# Minibinder variants against a Sphingobacterium protein

The target was the DNA-directed RNA polymerase subunit alpha C-terminal domain-containing protein from Sphingobacterium.

Target sequence: MKELEIDVFISGKKTRFDLGTMDIDSLYRLSMKLRQLLRDNEFILSHIRDADLWELKGELGSRTINILYKNGISTVAGLLATSYNDIEMMEGMGRKSLGEIRILLTEIGKMEAGR

Starting binder, the first reference: DRVVIIADIDRGRVEARRNGRVIEILELDEDAPEYAGLDETARILLFISRALTAIARALRDDPETSRKLRILARMLYAAYEEAR

Predicted structure:
Amino acid sequence: MKELEIDVFISGKKTRFDLGTMDIDSLYRLSMKLRQLLRDNEFILSHIRDADLWELKGELGSRTINILYKNGISTVAGLLATSYNDIEMMEGMGRKSLGEIRILLTEIGKMEAGR
Amino acid sequence: DRVVIIADIDRGRVEARRNGRVIEILELDEDAPEYAGLDETARILLFISRALTAIARALRDDPETSRKLRILARMLYAAYEEAR
């Protein structure tokens, strides 16, 4: 039995396409779905940079967001523009808060590296 | 036979495995001239199209699978041309 699948990873999500039994019409529909998936994620990625840090409350704790706010950082774009050294030196920035920021920056970096 | 293609758009990397063994790895070079002036969607469509073409070539001993991948690559190339 032959199995053929494509796993697409975009914005940290996996979408699986099973091609093992597809004919030409189904391959055409898959190509259109893949195109739409890329367009949808391009829009989402564009909006994440403008997001207020409070929109990321599940990813960052309230304490971390408050420290960043006190240092003039209220958006994802602002966070991305700030060096890790400067973040590390902020008053109240402990190991837990730095860990949260590192994880978030790594996930955003993965999304941007795929460009 | 089991062929899995892993298209990691976030990393700009496509990897093909056959029965768990890696047979092809392709990485997006965003600085390559063929990607100049393209928006992100067009660039990714072209990259995946080229990656599928290379994987199909590596799978010439499986003509059915190779043919499906070449057809998909052509459809993505057409989508890239429409998007650019």

All structures and binding effects here were computed predictions, not experimental measurements.

## D8Y

Versus the starting reference, D8Y was predicted to bind better. D8, on the binder's first strand, had only grazed target F9, whereas tyrosine packed against it, probably because an aromatic ring offered phenylalanine more surface than a short carboxylate did. Nearby, binder I9 gained contact with target V8, and binder D10 lost its hydrogen bond to the target G12 backbone. This mutant became the reference.

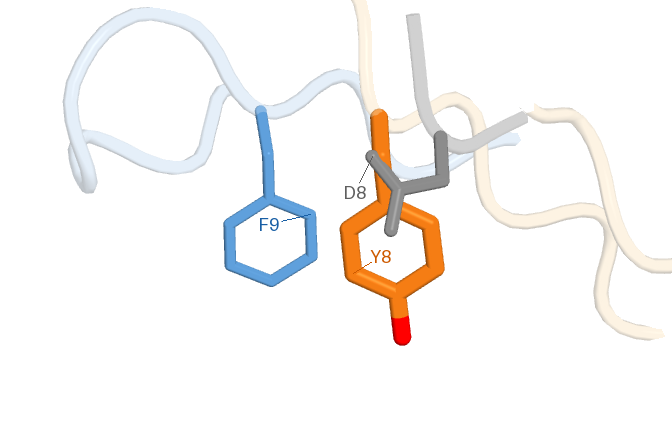
D8Y beside target F9, with the old side chain in gray, the new one in orange and the target in blue. In every panel, a dashed line is a polar contact in that particular model; only those that persist from model to model count as bonds in the text.

## E64F/L76Y

With E64F/L76Y, binding was expected to be severely compromised. On the binder's second helix, E64 had barely reached target K2, while L76 had rested against target S31 and L34. The mutant could not be placed reliably on the target. Tyrosine may have been too bulky for the leucine's site, but the two replacements were not separated. Neither was kept.

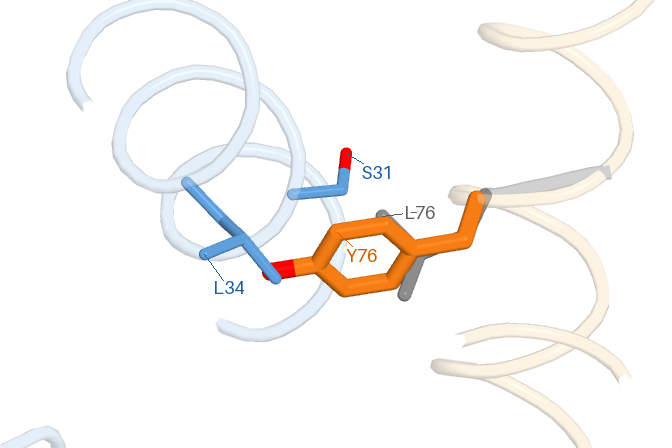
L76Y overlaid on the earlier pose, with target S31 and L34.

## D1H/V4N

The D1H/V4N mutant looked like a wash in the predictions. Binder H1 preserved the backbone hydrogen bond to target E3, which needed no particular side chain. Further along the strand, binder position 4 exchanged packing against target E5 for a hydrogen bond to target D7, plausibly an even trade. The reference was unchanged.

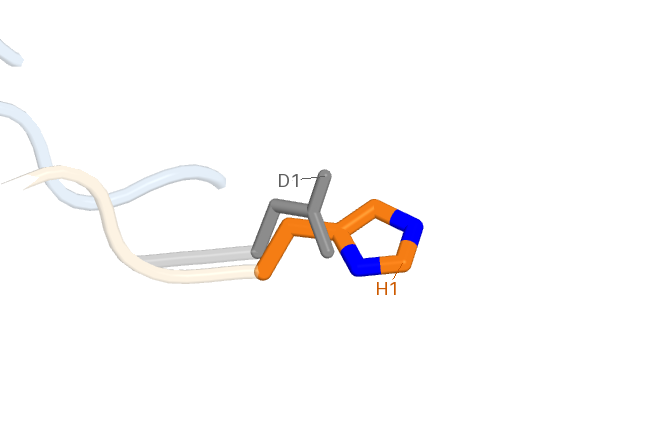
D1H, with no target residue near enough to be shown.

## R2K

Versus the reference, R2K was predicted to bind about equally well. Binder R2 had lain against target E3 and formed salt bridges with target E3 and E5. Lysine kept the packing but lost the bridges despite its positive charge, suggesting that they contributed little. The replacement was not carried forward.

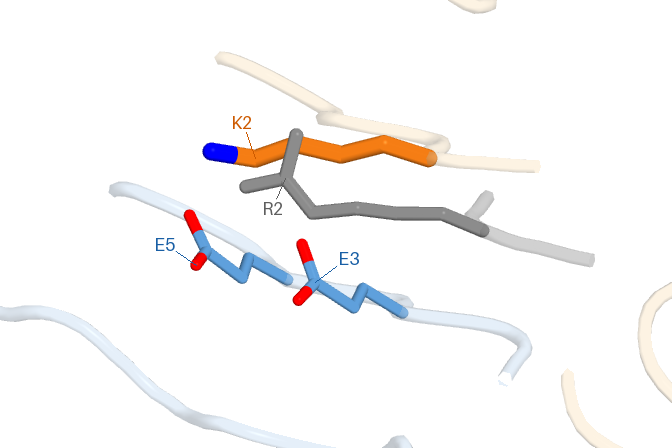
R2K with target E3 and E5.

## R2H/L72I

With R2H/L72I, binding was expected to be compromised. Histidine at binder position 2 lost the same salt bridges as lysine had. On the second helix, binder L72 had contacted target L30 and S31, whereas isoleucine met target L19 and L27; binder L76 also lost target S31. Since the bridges had seemed dispensable, altered packing around the beta-branched isoleucine was the likelier cause, though it was not tested alone. The mutant was dropped.

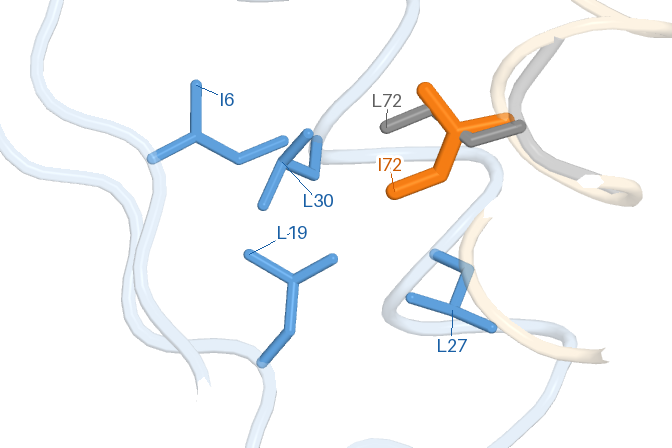
L72I among target I6, L19, L27 and L30, with the old binder overlaid on the new pose.

## I48V/I71V

The I48V/I71V mutant looked like a step backward in predicted binding. Each replacement removed a methyl group from a binder helix. Binder position 48 lost its marginal contact with target L34, V71 still reached target I24 and L27, and binder L76 came away from target S31. The smaller side chains may have loosened the hydrophobic packing, but neither could be singled out. The reference stood.

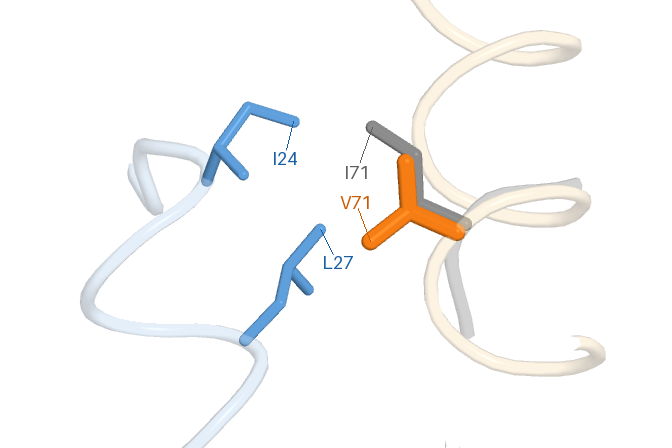
I71V with target I24 and L27.

## V3I

Against the reference, V3I showed about the same computed binding. This binder strand position kept its backbone hydrogen bonds to target E3 and E5 and its packing against target L4, so there appeared to be room for an extra methyl group. Elsewhere, binder L45 gained target R35 and binder K68 lost target L4. The replacement was not retained.

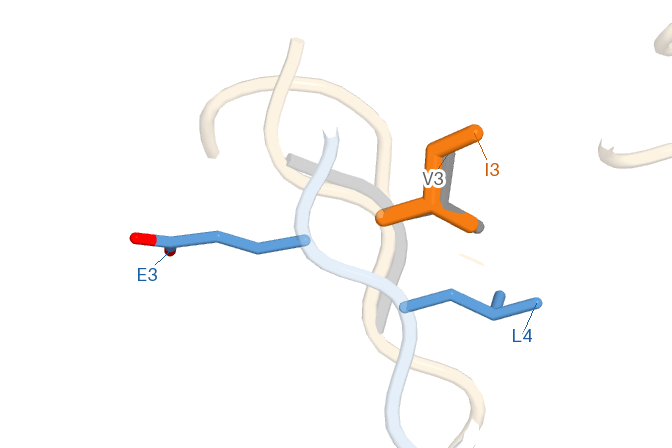
V3I beside target E3 and L4, with the old binder superimposed on the new pose.

## L45F

Making the L45F replacement was expected to weaken binding. On the binder's first helix, leucine had touched target L38, and phenylalanine reached target R35 as well. Binder I9 also gained target L38, but on the second helix, binder M75 lost target L27 and binder L76 lost target S31. The larger ring may have won local contact at the expense of the neighbouring helix's fit. Leucine stayed.

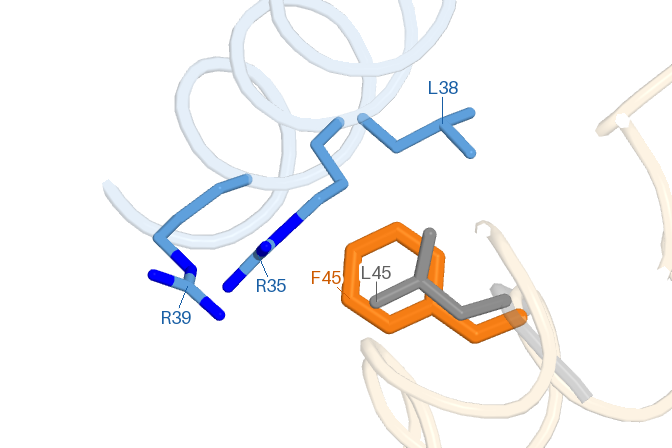
Binder L45F with target R35, L38 and R39.

## I44N

The I44N mutant looked like an improvement in predicted binding. Binder I44, on the first helix, had packed against target L38 and L45; asparagine kept only the L38 contact. Around it, binder I9 gained target L38 and binder E40 settled against target E42, while the distant binder D1 added a backbone hydrogen bond to target M1. A smaller, polar side chain may have let its neighbours approach more closely, although its own contacts did not explain the gain. The reference now carried D8Y/I44N.

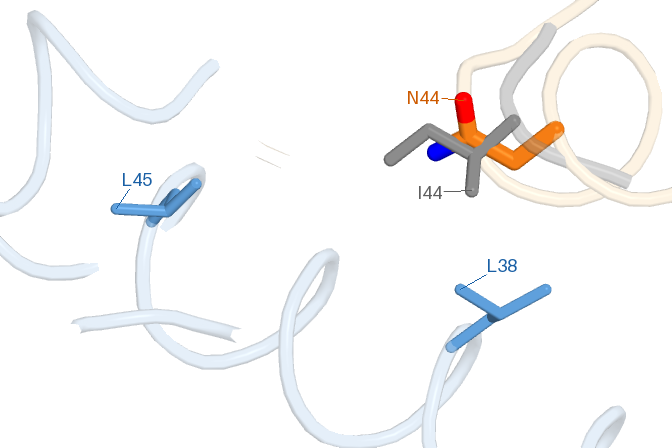
I44N with target L38 and L45.

## V4R/I6R

Versus the new reference, V4R/I6R was predicted to bind about as well. On the binder strand, R4 formed a salt bridge with target E5, and R6 formed one with target D7 while staying against target F9. However, binder R2 lost its own bridge to target E5, and binder R4 sat near the like-charged target R16. These effects may have cancelled, and the pair was not adopted.

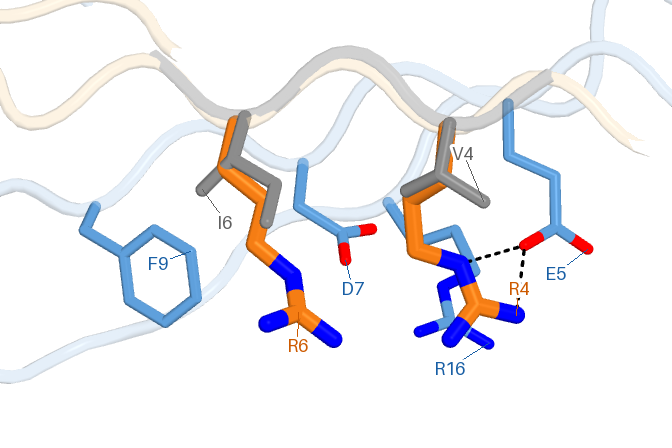
V4R/I6R with target E5, D7, F9 and R16.

## R11P

With R11P, binding was expected to be essentially untouched. Binder R11, in a loop, had made no consistent contact, whereas proline met target G114. In exchange, binder I9 lost target V8, and the hydrogen bonds from binder D1 and D10 to the backbones of target M1 and S11 disappeared. The loop seemed to tolerate the rigid residue without benefiting, and arginine was retained.

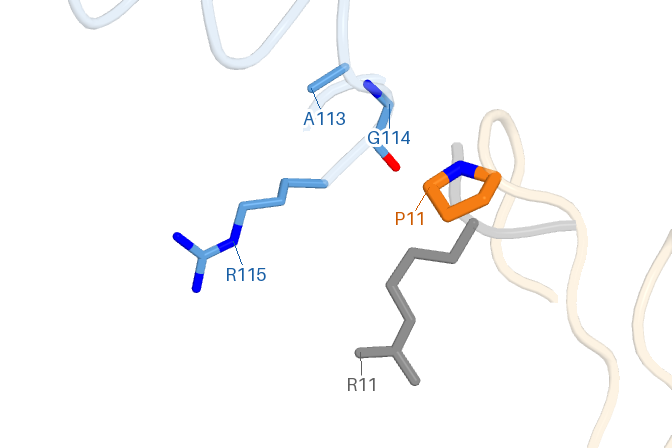
R11P near target A113, G114 and R115.

## R2K on the D8Y/I44N background

On this background, the R2K mutant again looked neutral for predicted binding. As before, the binder's lysine stayed against target E3 but lacked arginine's salt bridges to target E3 and E5. The repeat supported the inference that charge pairing at this end of the strand mattered little. The reference did not change.

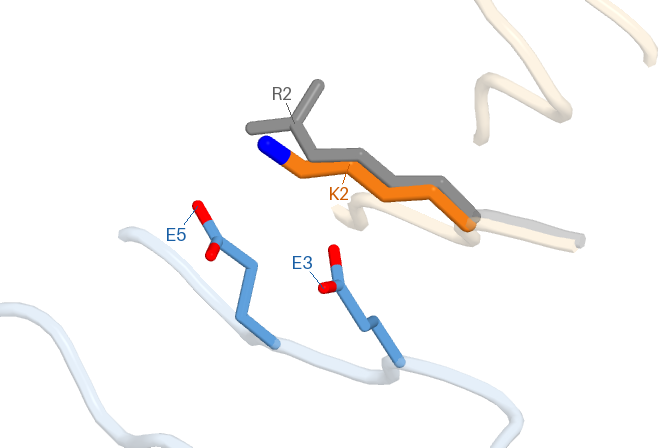
R2K alongside target E3 and E5.

## L76P

Versus the reference, L76P was predicted to bind far worse. Binder L76 had packed against target S31 and L34, and with proline no dependable bound arrangement emerged. Proline lacks the amide hydrogen needed within a helix, so it probably distorted the second helix as well as removing the leucine's hydrophobic contact. It was discarded.

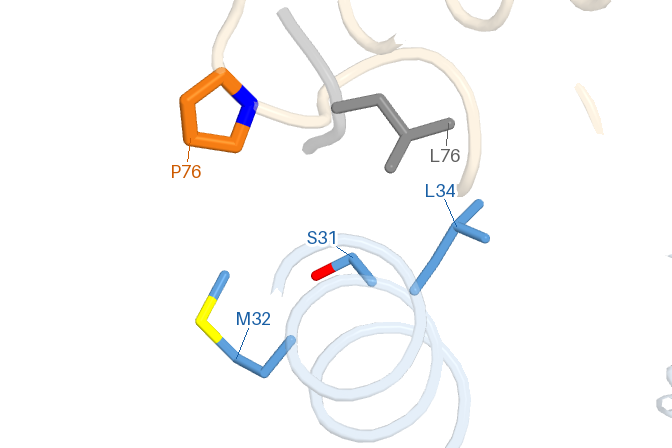
L76P superimposed on the earlier pose, with target S31, M32 and L34.

## E82D

Making the E82D replacement was expected to leave binding much as it was. Although shorter, aspartate near the end of the binder's second helix kept the salt bridge to target R35. Binder D1 lost its backbone bond to target M1 and binder E40 its salt bridge to target R115, at no evident cost. The reference kept glutamate.

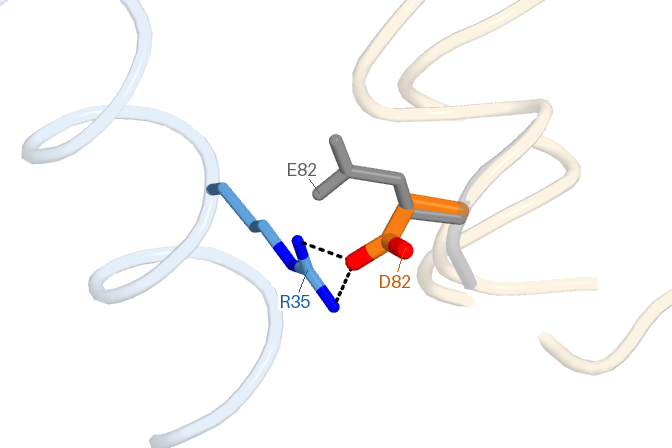
E82D with target R35.

## D39K/E82G

The D39K/E82G mutant looked like a wash in modelled binding. Binder D39, in a loop, had sat against the like-charged target E42, which lysine only brushed. Glycine at binder position 82 gave up the salt bridge to target R35. Relief of repulsion may have offset that loss, or both interactions may have been minor. Neither replacement was kept.

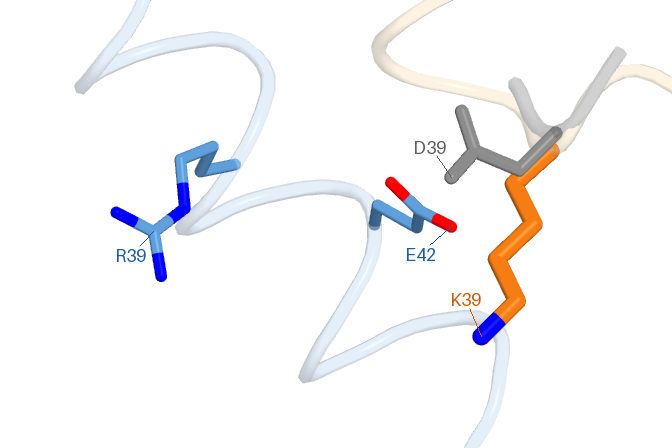
D39K near target R39 and E42.

## D62N/E82F

Compared with the reference, D62N/E82F had much weaker predicted binding. Binder D62, in the loop before the second helix, had packed and paired its charge with target K2; asparagine made no lasting contact. Binder F82 lost the bridge to target R35, and binder E40 lost its packing against target E42 and its bridge to target R115. The earlier tolerance of glycine at position 82 pointed toward D62N, but a penalty from phenylalanine or from the combined losses remained possible. The mutant was rejected.

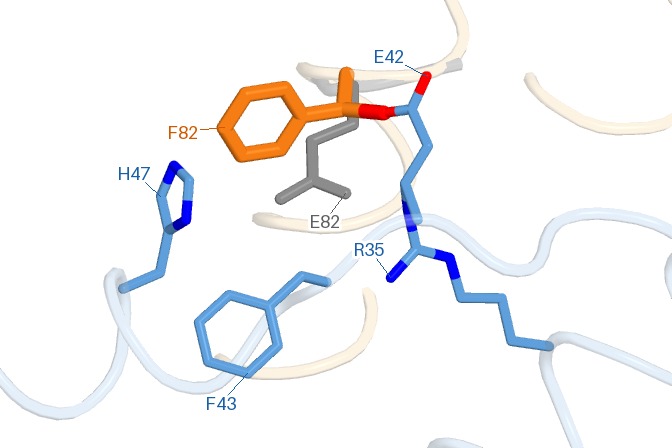
E82F with target R35, E42, F43 and H47, the old binder overlaid on the new pose.

## D1V/I9Y

The D1V/I9Y mutant looked like a large step backward in the predictions. Binder D1 had bonded through its backbone to target M1 and E3. Binder I9, just past the strand, had nestled among target V8, I10 and L38 while pairing with the target F9 backbone. The mutant gave no trustworthy complex. Because position 1 had accepted histidine, crowding by tyrosine seemed the more plausible cause, though this was not isolated. The reference stood.

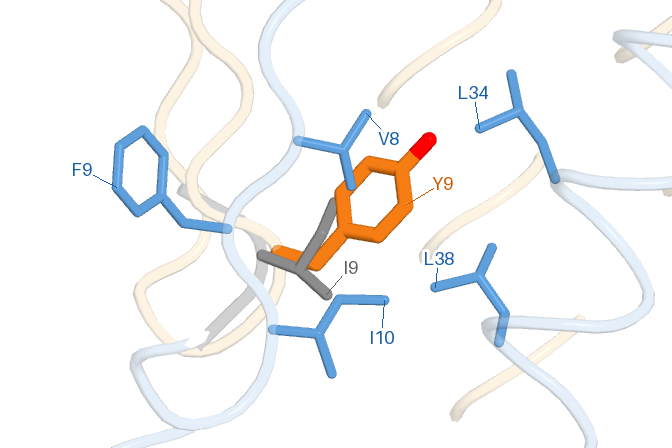
I9Y among target V8, F9, I10, L34 and L38.

## Y8D/M75N

Versus the reference, Y8D/M75N was predicted to bind better. Restoring binder D8 gave up the ring's packing against target F9, and binder I9 lost target V8, but binder D10 now rested against target S11 and regained its bond to the target G12 backbone. On the second helix, binder M75 had contacted target L27 and Y28, whereas asparagine touched only Y28.

Since tyrosine at position 8 had helped earlier, M75N was the likelier source of the gain, perhaps because a short polar residue suited that spot. It was never tested alone, however, and the contacts offered no clear explanation. Both replacements were carried forward.

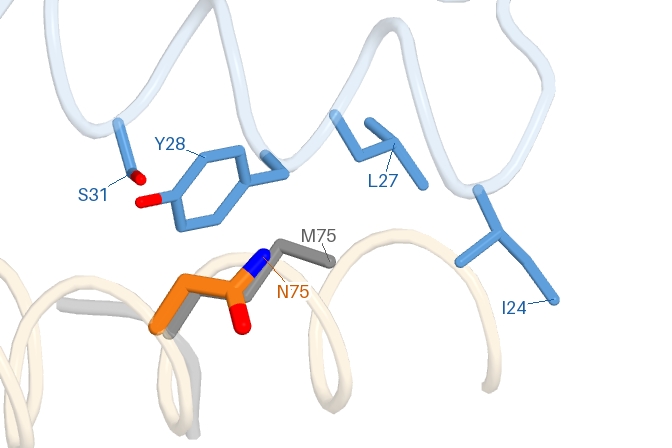
M75N with target I24, L27, Y28 and S31.

## The resulting design

The best design overall differed from the start by I44N/M75N, position 8 having returned to aspartate. It was predicted to bind far better than the start, with a confidently modelled interface.

Final sequence: DRVVIIADIDRGRVEARRNGRVIEILELDEDAPEYAGLDETARNLLFISRALTAIARALRDDPETSRKLRILARNLYAAYEEAR

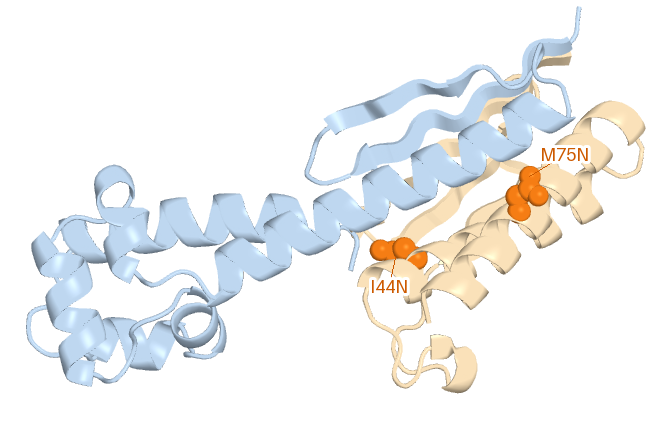
The whole final complex, with the target in pale blue, the binder in pale orange and the side chains changed by I44N/M75N as orange spheres.

## What the predictions favored

The predictions favored a binder strand paired with the target's strand, through backbone hydrogen bonds from binder positions 1, 3, 5, 7 and 9 to target E3, E5, D7 and F9. Compact hydrophobic side chains at binder V3, I5, A7 and I9 packed alongside. Binder positions 1, 2, 4 and 6 tolerated change, and extra salt bridges there brought no net gain. Tyrosine at position 8 helped on its own but was not essential.

Against the target's helices, the favored binders kept aliphatic residues at L45, I48, I71, L72 and L76, facing the surface from target L27 to L38. Asparagine was preferred to isoleucine at binder position 44, and the best design also had it at 75. That design retained the salt bridge from binder D62 to target K2, while the one from binder E82 to target R35 appeared more expendable.

The single replacements to avoid were proline at binder position 76 and phenylalanine at 45. Evidence from paired replacements, and so less certain, also argued against tyrosine at binder position 9 or 76, isoleucine at 72, trimming 48 and 71 together, and removing the negative charges at 62 and 82 together.